The binder covers a surface of a Leptolyngbyaceae RelE/ParE family toxin (type II toxin-antitoxin system) made up of a largely polar helical face, hydrophobic strand residues and adjoining loops. The binder is an antibody Fv.

Target sequence: MARRYVITTPANQDLEEILRGIADRSSFDNADRFLKQFNDKLKNIVAFPNLGKSQREWGENYRSLILNNYLIVYRVTDELVEVLRVVSGYRDLDTLFEDN

Starting design: VH: DVQLQESGPSLVKPSQTLSLTCSVTGDSVTGGGWSWIRKFPGNRLEYMGYVISRRVKFYNPSLKSRISITRDTSKNQYYLDLNSVTTEDTATYYCANLALDYWGQGTLVTVSA VL: DIVLTQSPATLSVTPGNSVSLSCRASQSVFTSLHWYQQKSHESPRLLIKYADELESGIPSRFSGSGSGTDFTLSINSVETEDFGMYFCQQDAGTLFTFGGGTKLEIK

In silico complex, binder last:
Amino acid sequence: MARRYVITTPANQDLEEILRGIADRSSFDNADRFLKQFNDKLKNIVAFPNLGKSQREWGENYRSLILNNYLIVYRVTDELVEVLRVVSGYRDLDTLFEDN
Amino acid sequence: DVQLQESGPSLVKPSQTLSLTCSVTGDSVTGGGWSWIRKFPGNRLEYMGYVISRRVKFYNPSLKSRISITRDTSKNQYYLDLNSVTTEDTATYYCANLALDYWGQGTLVTVSA
Amino acid sequence: DIVLTQSPATLSVTPGNSVSLSCRASQSVFTSLHWYQQKSHESPRLLIKYADELESGIPSRFSGSGSGTDFTLSINSVETEDFGMYFCQQDAGTLFTFGGGTKLEIK
Repeated sequence: MARRYVITTPANQDLEEILRGIADRSSFDNADRFLKQFNDKLKNIVAFPNLGKSQREWGENYRSLILNNYLIVYRVTDELVEVLRVVSGYRDLDTLFEDN
Repeated sequence: DVQLQESGPSLVKPSQTLSLTCSVTGDSVTGGGWSWIRKFPGNRLEYMGYVISRRVKFYNPSLKSRISITRDTSKNQYYLDLNSVTTEDTATYYCANLALDYWGQGTLVTVSA
Repeated sequence: DIVLTQSPATLSVTPGNSVSLSCRASQSVFTSLHWYQQKSHESPRLLIKYADELESGIPSRFSGSGSGTDFTLSINSVETEDFGMYFCQQDAGTLFTFGGGTKLEIK
């Protein structure tokens, strides 16, 4: 089975905010390097989805991996890897996926 | 601009708990993820684990349930607790950020009767 | 665990000459491989991140290459301040691991 991937709208928004922050604090070149690092990590996740730490408290089949100082949160099903969020410790990670 | 500093005992007896503190300056402890690493005699480095939040943590399986990493946001510190130490836990202990680009100076902890 | 094997264990070099240090991973880490320098009584210092990205403030005589399982750190025209230990580290999986190190010493 070939596994595909999707970057969800919240994850794309997270990524855009991160890239903008790097460009503002440092440079566009460093933002481009981060995007390359993210894309390489995504290839890694698609190839080896179980490398990430299981995060059952957030949801079934939820996993996470570290990129730099960020946590990539993703979900794995038989044919799909969904990138759900890309977050730092500034977010309330304990409640990130909780329903009210 | 982030600075980290380890503190704690330099000598711990076998079977006791090793407790270390990392003081973070130049950034808020709530603004990132934080690591502990140790270096054994003979230059072997071991990643011990990280804390990002109260519930988002990772511990090296080789340390099983002996390890706990916690943080205190009011003091801008995070901590290592390693239970039931043996002489094989003698090492230099480092705190570092999650990306491992900022490290403390390291503190040697000797486990000896 | 992803095992990183560094070679050689010790490398003796005359200042001014160039060297290459090897790191081999037990499985593919793609580009999630980083290089550190540690001098006596100092903490590790990041040199190269993500296989080939020179860290800010690191001299350009340092460079990295490789992907997958085979990685190289190169030091062009070694200077006396370069002597010390060099470690590779991977963060491809949940558990980060380090290589056993290469000691760079004066010949």

Numbering is sequential along each chain. Binder residues are marked heavy or light, and unmarked residues belong to the target. Initially, the light chain lies along the helical face from R33 to N44, the heavy chain reaches L93, D94 and E98, and both meet at I66. All structures and effects come from comparing computationally predicted complexes, not from measurement.

## Mutant 1

Heavy G31L and light F30Y make predicted binding much weaker than in the starting design, which remains the current lead. Heavy 31 only grazes G89 and Y90 in either form. The light-chain tyrosine stays against K43 and N44 but loses A47 and F48, perhaps because that nonpolar patch suits its hydroxyl poorly.

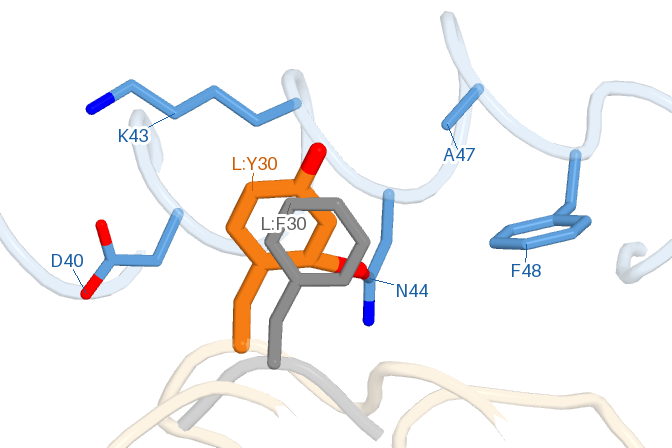
Light F30Y near K43, N44, A47 and F48, with the old side chain gray, the new one orange and target residues blue. Dashes in these pictures mark polar contacts in a single prediction; the text counts only contacts that most of the models share.

## Mutant 2

With light V29I and light G93A, predicted binding is improved, and both mutations are carried forward. The isoleucine just reaches N44, while the alanine rests against L51, which glycine only brushed. Light D91 also gains a salt bridge to K41. The added packing and charge pairing may both contribute.

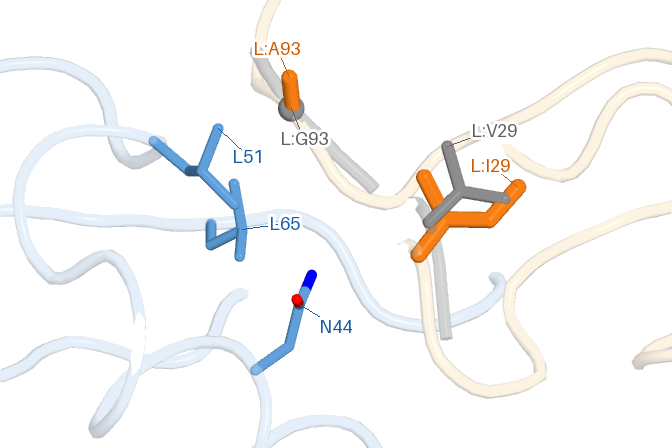
Light G93A and light V29I with N44, L51 and L65.

## Mutant 3

Combining light Y50L with light D91G greatly reduces predicted binding. In the current lead, the tyrosine lies against Q37 and L67 and hydrogen-bonds to the N68 backbone, while the aspartate pairs with K41. The mutant cannot be placed reliably, so the lost ring and charge are only plausible causes.

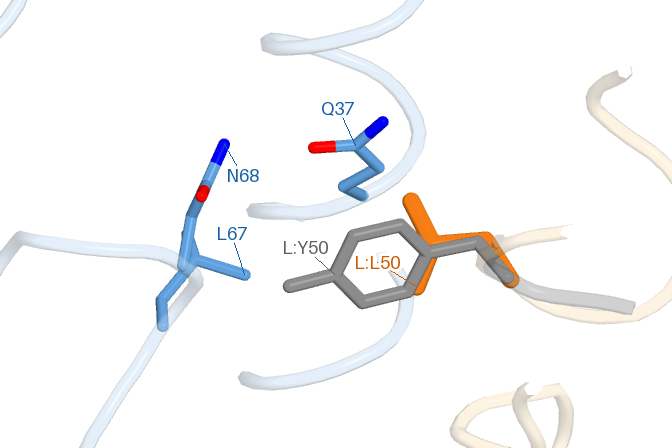
Light Y50L laid onto the current lead's pose, with Q37, L67 and N68.

## Mutant 4

The mutant carrying heavy Y50I and light D91P is expected to be a much weaker binder. Its position on the target is uncertain. The mutations remove the ring covering I66 and the charge facing K41, and proline may also distort the light-chain loop.

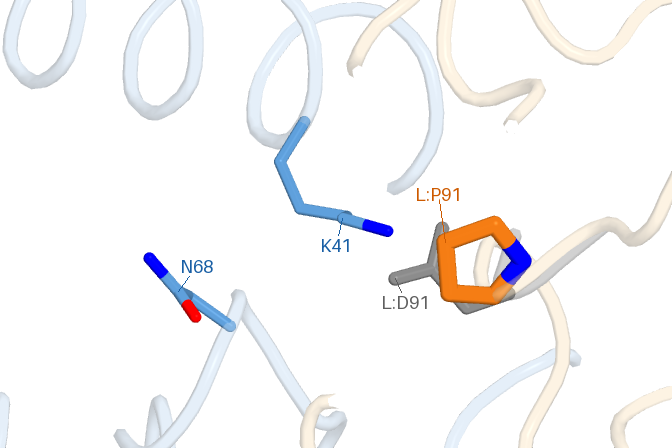
Light D91P superimposed on the current lead's pose, beside K41 and N68.

## Mutant 5

Heavy T30I and light F30S leave predicted binding essentially unchanged, and neither is kept. Heavy 30 remains marginal, near Y90 and R91. The serine retains N44 but loses K43, and light A93 no longer packs against L51. The ring at light 30 thus appears dispensable.

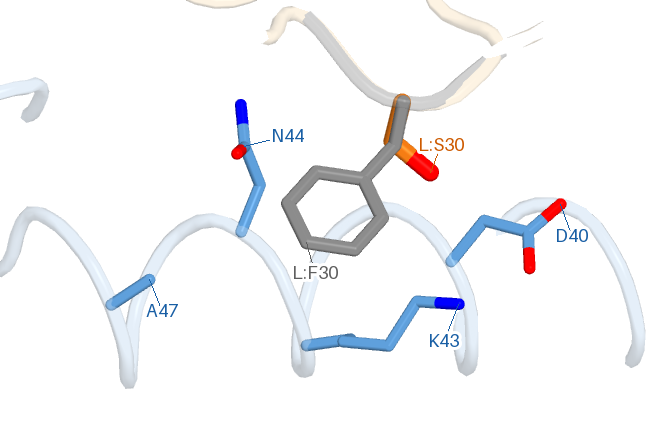
Light F30S with D40, K43, N44 and A47.

## Mutant 6

After heavy T30R and light A93S, predicted binding is weaker. The arginine brings a positive charge close to R91, which threonine merely grazed, whereas the serine preserves the contact with L51. Repulsion is a likely explanation, although a polar group beside leucine could also be a cost.

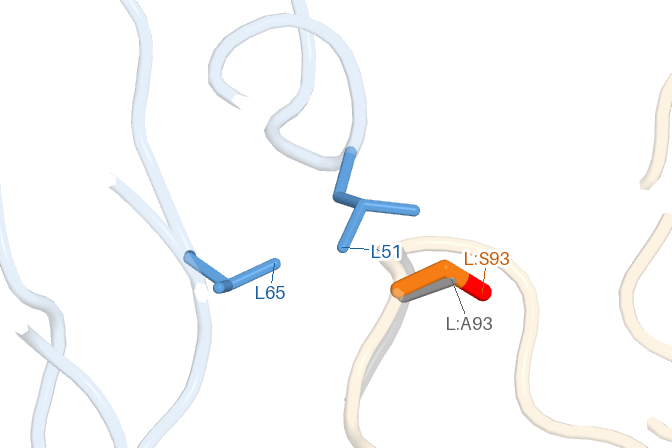
Light A93S with L51 and L65.

## Mutant 7

Heavy I52L together with light T31S gives stronger predicted binding, and this mutant becomes the current lead. Heavy 52 keeps L93 and exchanges Y90 for L71, suggesting that leucine's shape better fits this aliphatic patch. Light 31 still hydrogen-bonds to D40, and heavy D27 gains a hydrogen bond to Y90. Neither mutation can be credited alone.

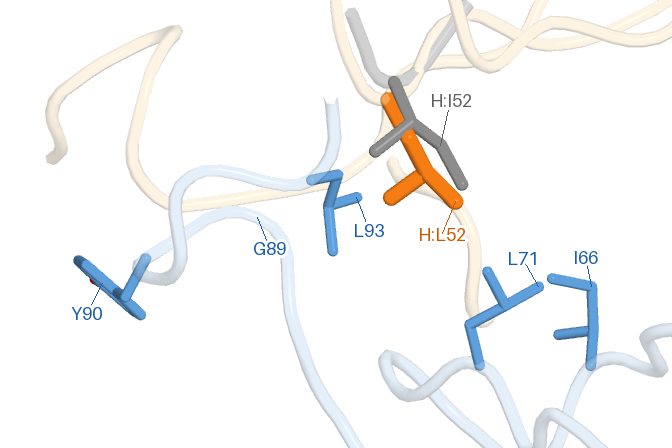
Heavy I52L among I66, L71, Y90 and L93.

## Mutant 8

With light Q27L and light A92I, predicted binding is sharply reduced. In the current lead, light Q27 only skims F48 and L51, while the backbone of light A92 hydrogen-bonds to N44. A branched side chain might crowd that contact, but there is no dependable model of the mutant complex to show it.

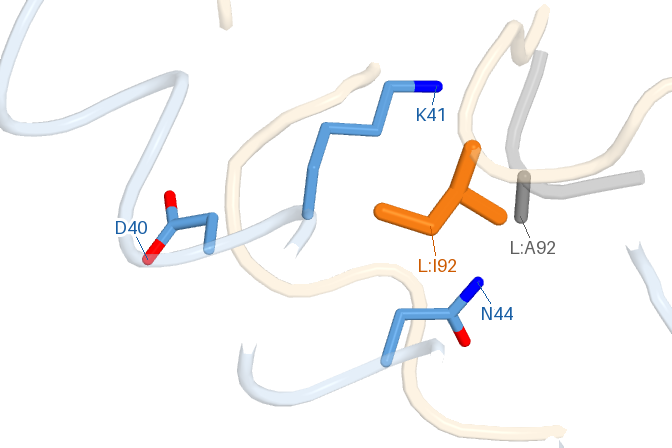
Light A92I with D40, K41 and N44.

## Mutant 9

Light D91A and light T94S are expected to produce a far weaker binder. The alanine keeps the backbone hydrogen bond to K41 but cannot form the salt bridge. The serine keeps its main-chain bond with L51 and its packing against K53, yet loses threonine's other hydrogen bonds to their backbones. The binder also shifts, breaking the contacts of heavy D27 with Y90, light F30 with K43 and light S31 with D40, which suggests that the mutated loop helps position both chains.

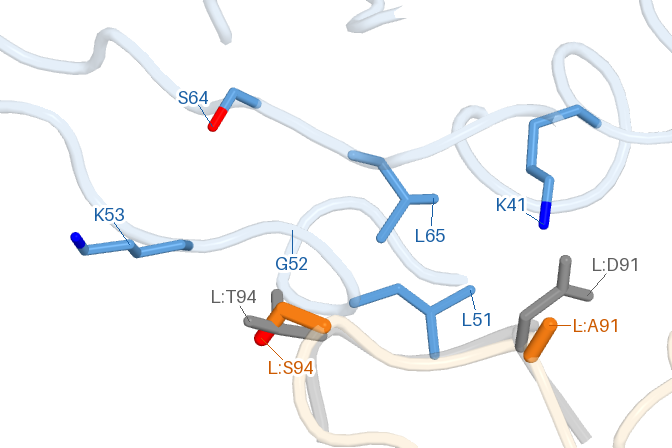
Light T94S and light D91A with K41, L51, G52 and K53.

## Mutant 10

The reversion heavy L52I, paired with heavy A99S, reduces predicted binding. Heavy 52 moves from L71 back to Y90, and the serine adds hydrogen bonds to N68 and N69. These apparently fail to offset the losses, which include heavy D27 with Y90, heavy L98 with N69 and light F30 with F48.

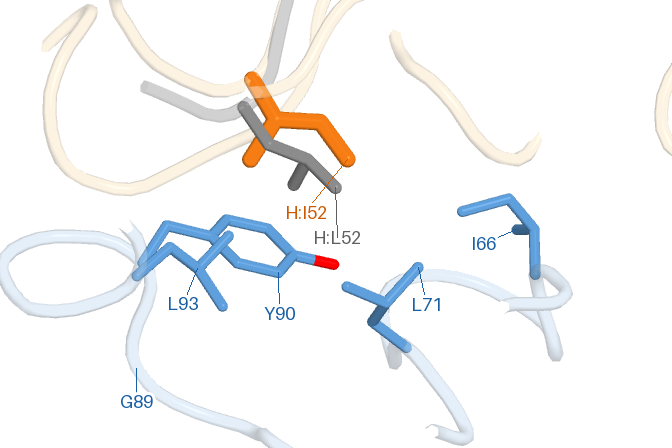
Heavy L52I among I66, L71, Y90 and L93.

## Mutant 11

For heavy A99P with light F30W, predicted binding is much weaker. Proline, which has no amide hydrogen, stays against N68 but loses the backbone bond to N69. Tryptophan gains D40 while giving up A47 and F48, possibly because of its bulk. Contacts of heavy D27 with Y90, heavy L98 with N69 and light A92 with N44 also disappear.

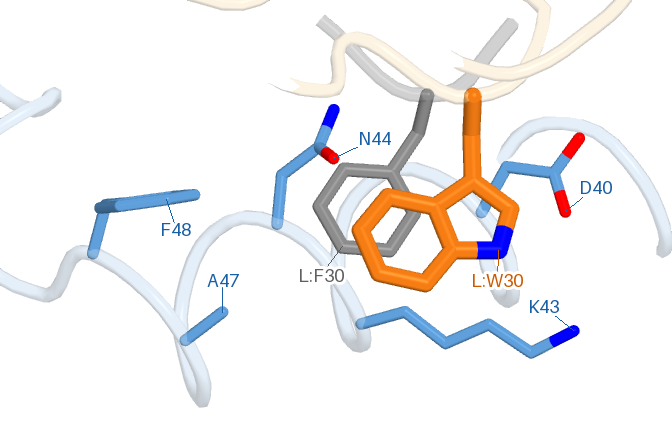
Light F30W with D40, K43, N44, A47 and F48.

## Mutant 12

Heavy K57W and light Y50T greatly weaken predicted binding. Heavy 57 goes from brushing K53 to forming a backbone hydrogen bond with it. The threonine hydrogen-bonds to Q37 but seems too short to reach L67 and N68 as tyrosine does. Light S32 switches its hydrogen bond from K41 to N44, and light A92 loses its own to N44.

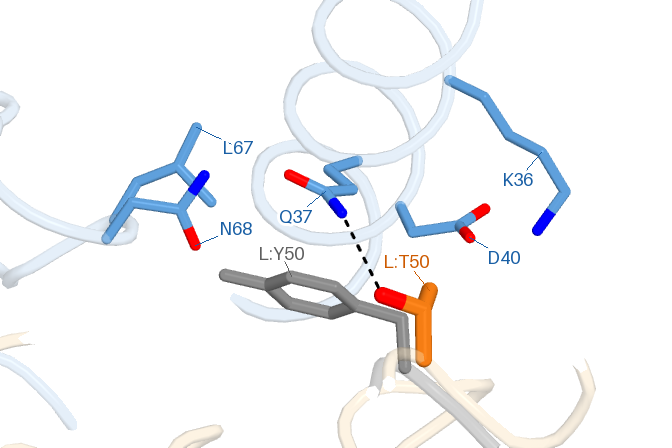
Light Y50T with Q37, D40, L67 and N68.

## Mutant 13

With heavy F58I and heavy L98F, the antibody is expected to be a much weaker binder. In the current lead, heavy F58 rests on K53 and heavy L98 on I66 and N69. The new contacts cannot be assigned with confidence, but lost packing at the first site or crowding at the second is plausible.

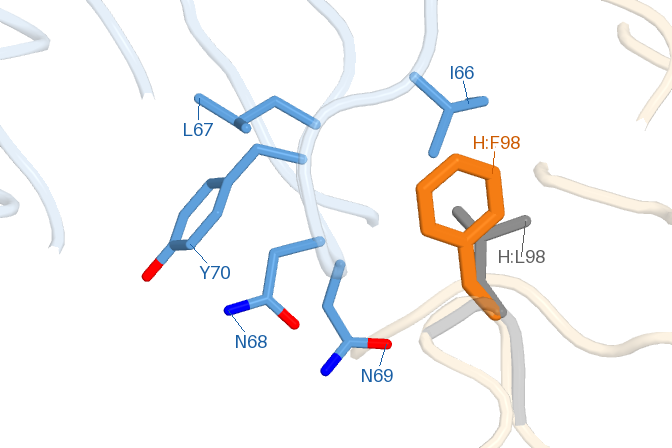
Heavy L98F overlaid on the current lead's pose, with I66, L67, N68 and N69.

## Mutant 14

Light F30V and light Y50F improve predicted binding, and both enter the current lead. The valine sits against D40 and N44, giving up K43, A47 and F48. The phenylalanine keeps Q37 and L67 and replaces the hydrogen bond to N68 with packing, suggesting that the ring matters more than the hydroxyl. Light A92 loses its bond to N44 and light A93 its packing against L51, so the contacts do not fully explain the gain.

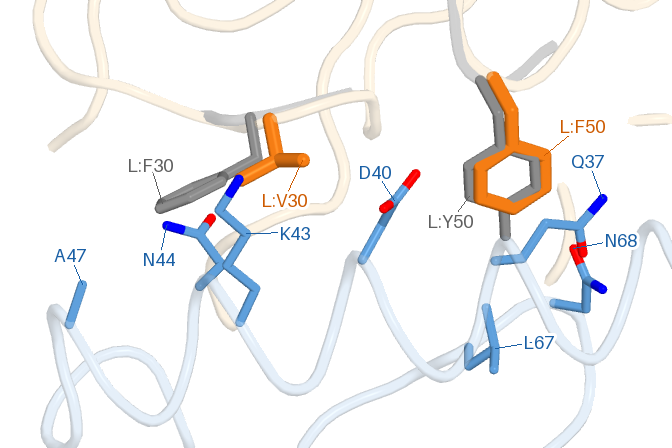
Light F30V and light Y50F with Q37, D40, N44, L67 and N68.

## Mutant 15

When heavy D27L is combined with heavy L98R, predicted binding is greatly reduced. The first mutation removes the group that hydrogen-bonds to Y90, and the second puts a charge where leucine meets I66 and N69. Either could be costly, though the modelled placement is too uncertain to tell.

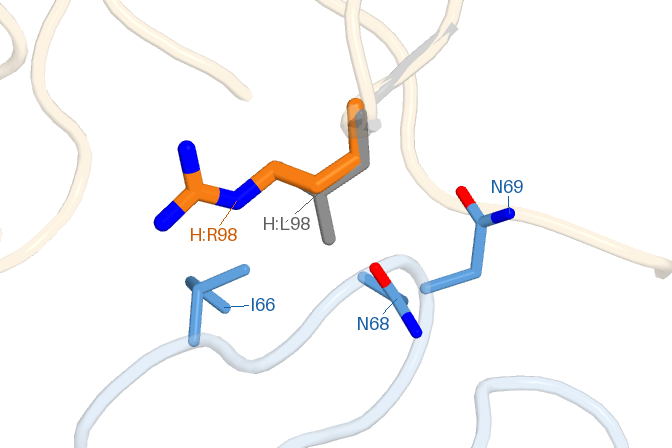
Heavy L98R laid onto the current lead's pose, with I66, N68 and N69.

## Final design and target preferences

Mutant 14 is the best overall, with much stronger predicted binding than the starting design and a confidently modelled interface. It carries heavy I52L and the light-chain mutations V29I, F30V, T31S, Y50F and G93A.

Final sequence: VH: DVQLQESGPSLVKPSQTLSLTCSVTGDSVTGGGWSWIRKFPGNRLEYMGYVLSRRVKFYNPSLKSRISITRDTSKNQYYLDLNSVTTEDTATYYCANLALDYWGQGTLVTVSA VL: DIVLTQSPATLSVTPGNSVSLSCRASQSIVSSLHWYQQKSHESPRLLIKFADELESGIPSRFSGSGSGTDFTLSINSVETEDFGMYFCQQDAATLFTFGGGTKLEIK

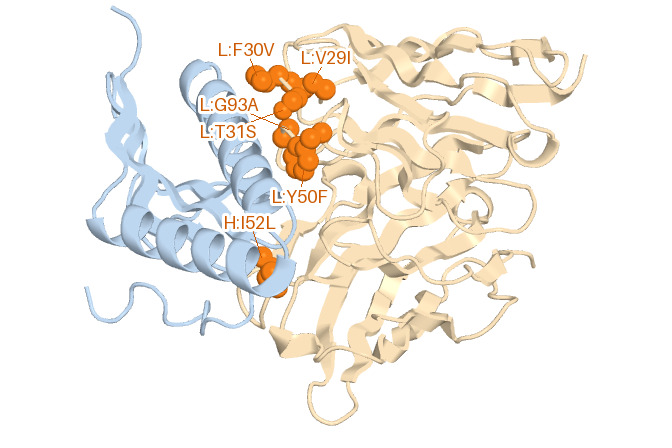
The final complex, with the target pale blue, the binder pale orange and side chains that differ from the start as orange spheres.

Because the mutations come in pairs, preferences at single positions are inferences. On the light chain, the predictions favor aspartate at 91 opposite K41, an aromatic ring at 50 across Q37 and L67, and threonine at 94 against the backbone of L51 and K53. Alanine suits light 93, and a small hydroxyl side chain at light 31 serves D40. Light 30 accepts compact residues, whereas mutants with anything larger than phenylalanine there fare poorly.

On the heavy chain, the predictions favor leucine at 52 against L71 and L93, and leucine at 98 with tyrosine at 50 over I66. Polar contacts surround this hydrophobic patch: heavy D27 with Y90, heavy S53 with D94 and heavy R55 with E98, the last two untested by mutation. The predictions argue against a positive charge near R91, bulkier or charged residues at heavy 98, branching at light 92, and proline at heavy 99 or light 91, where the backbone hydrogen-bonds to the target.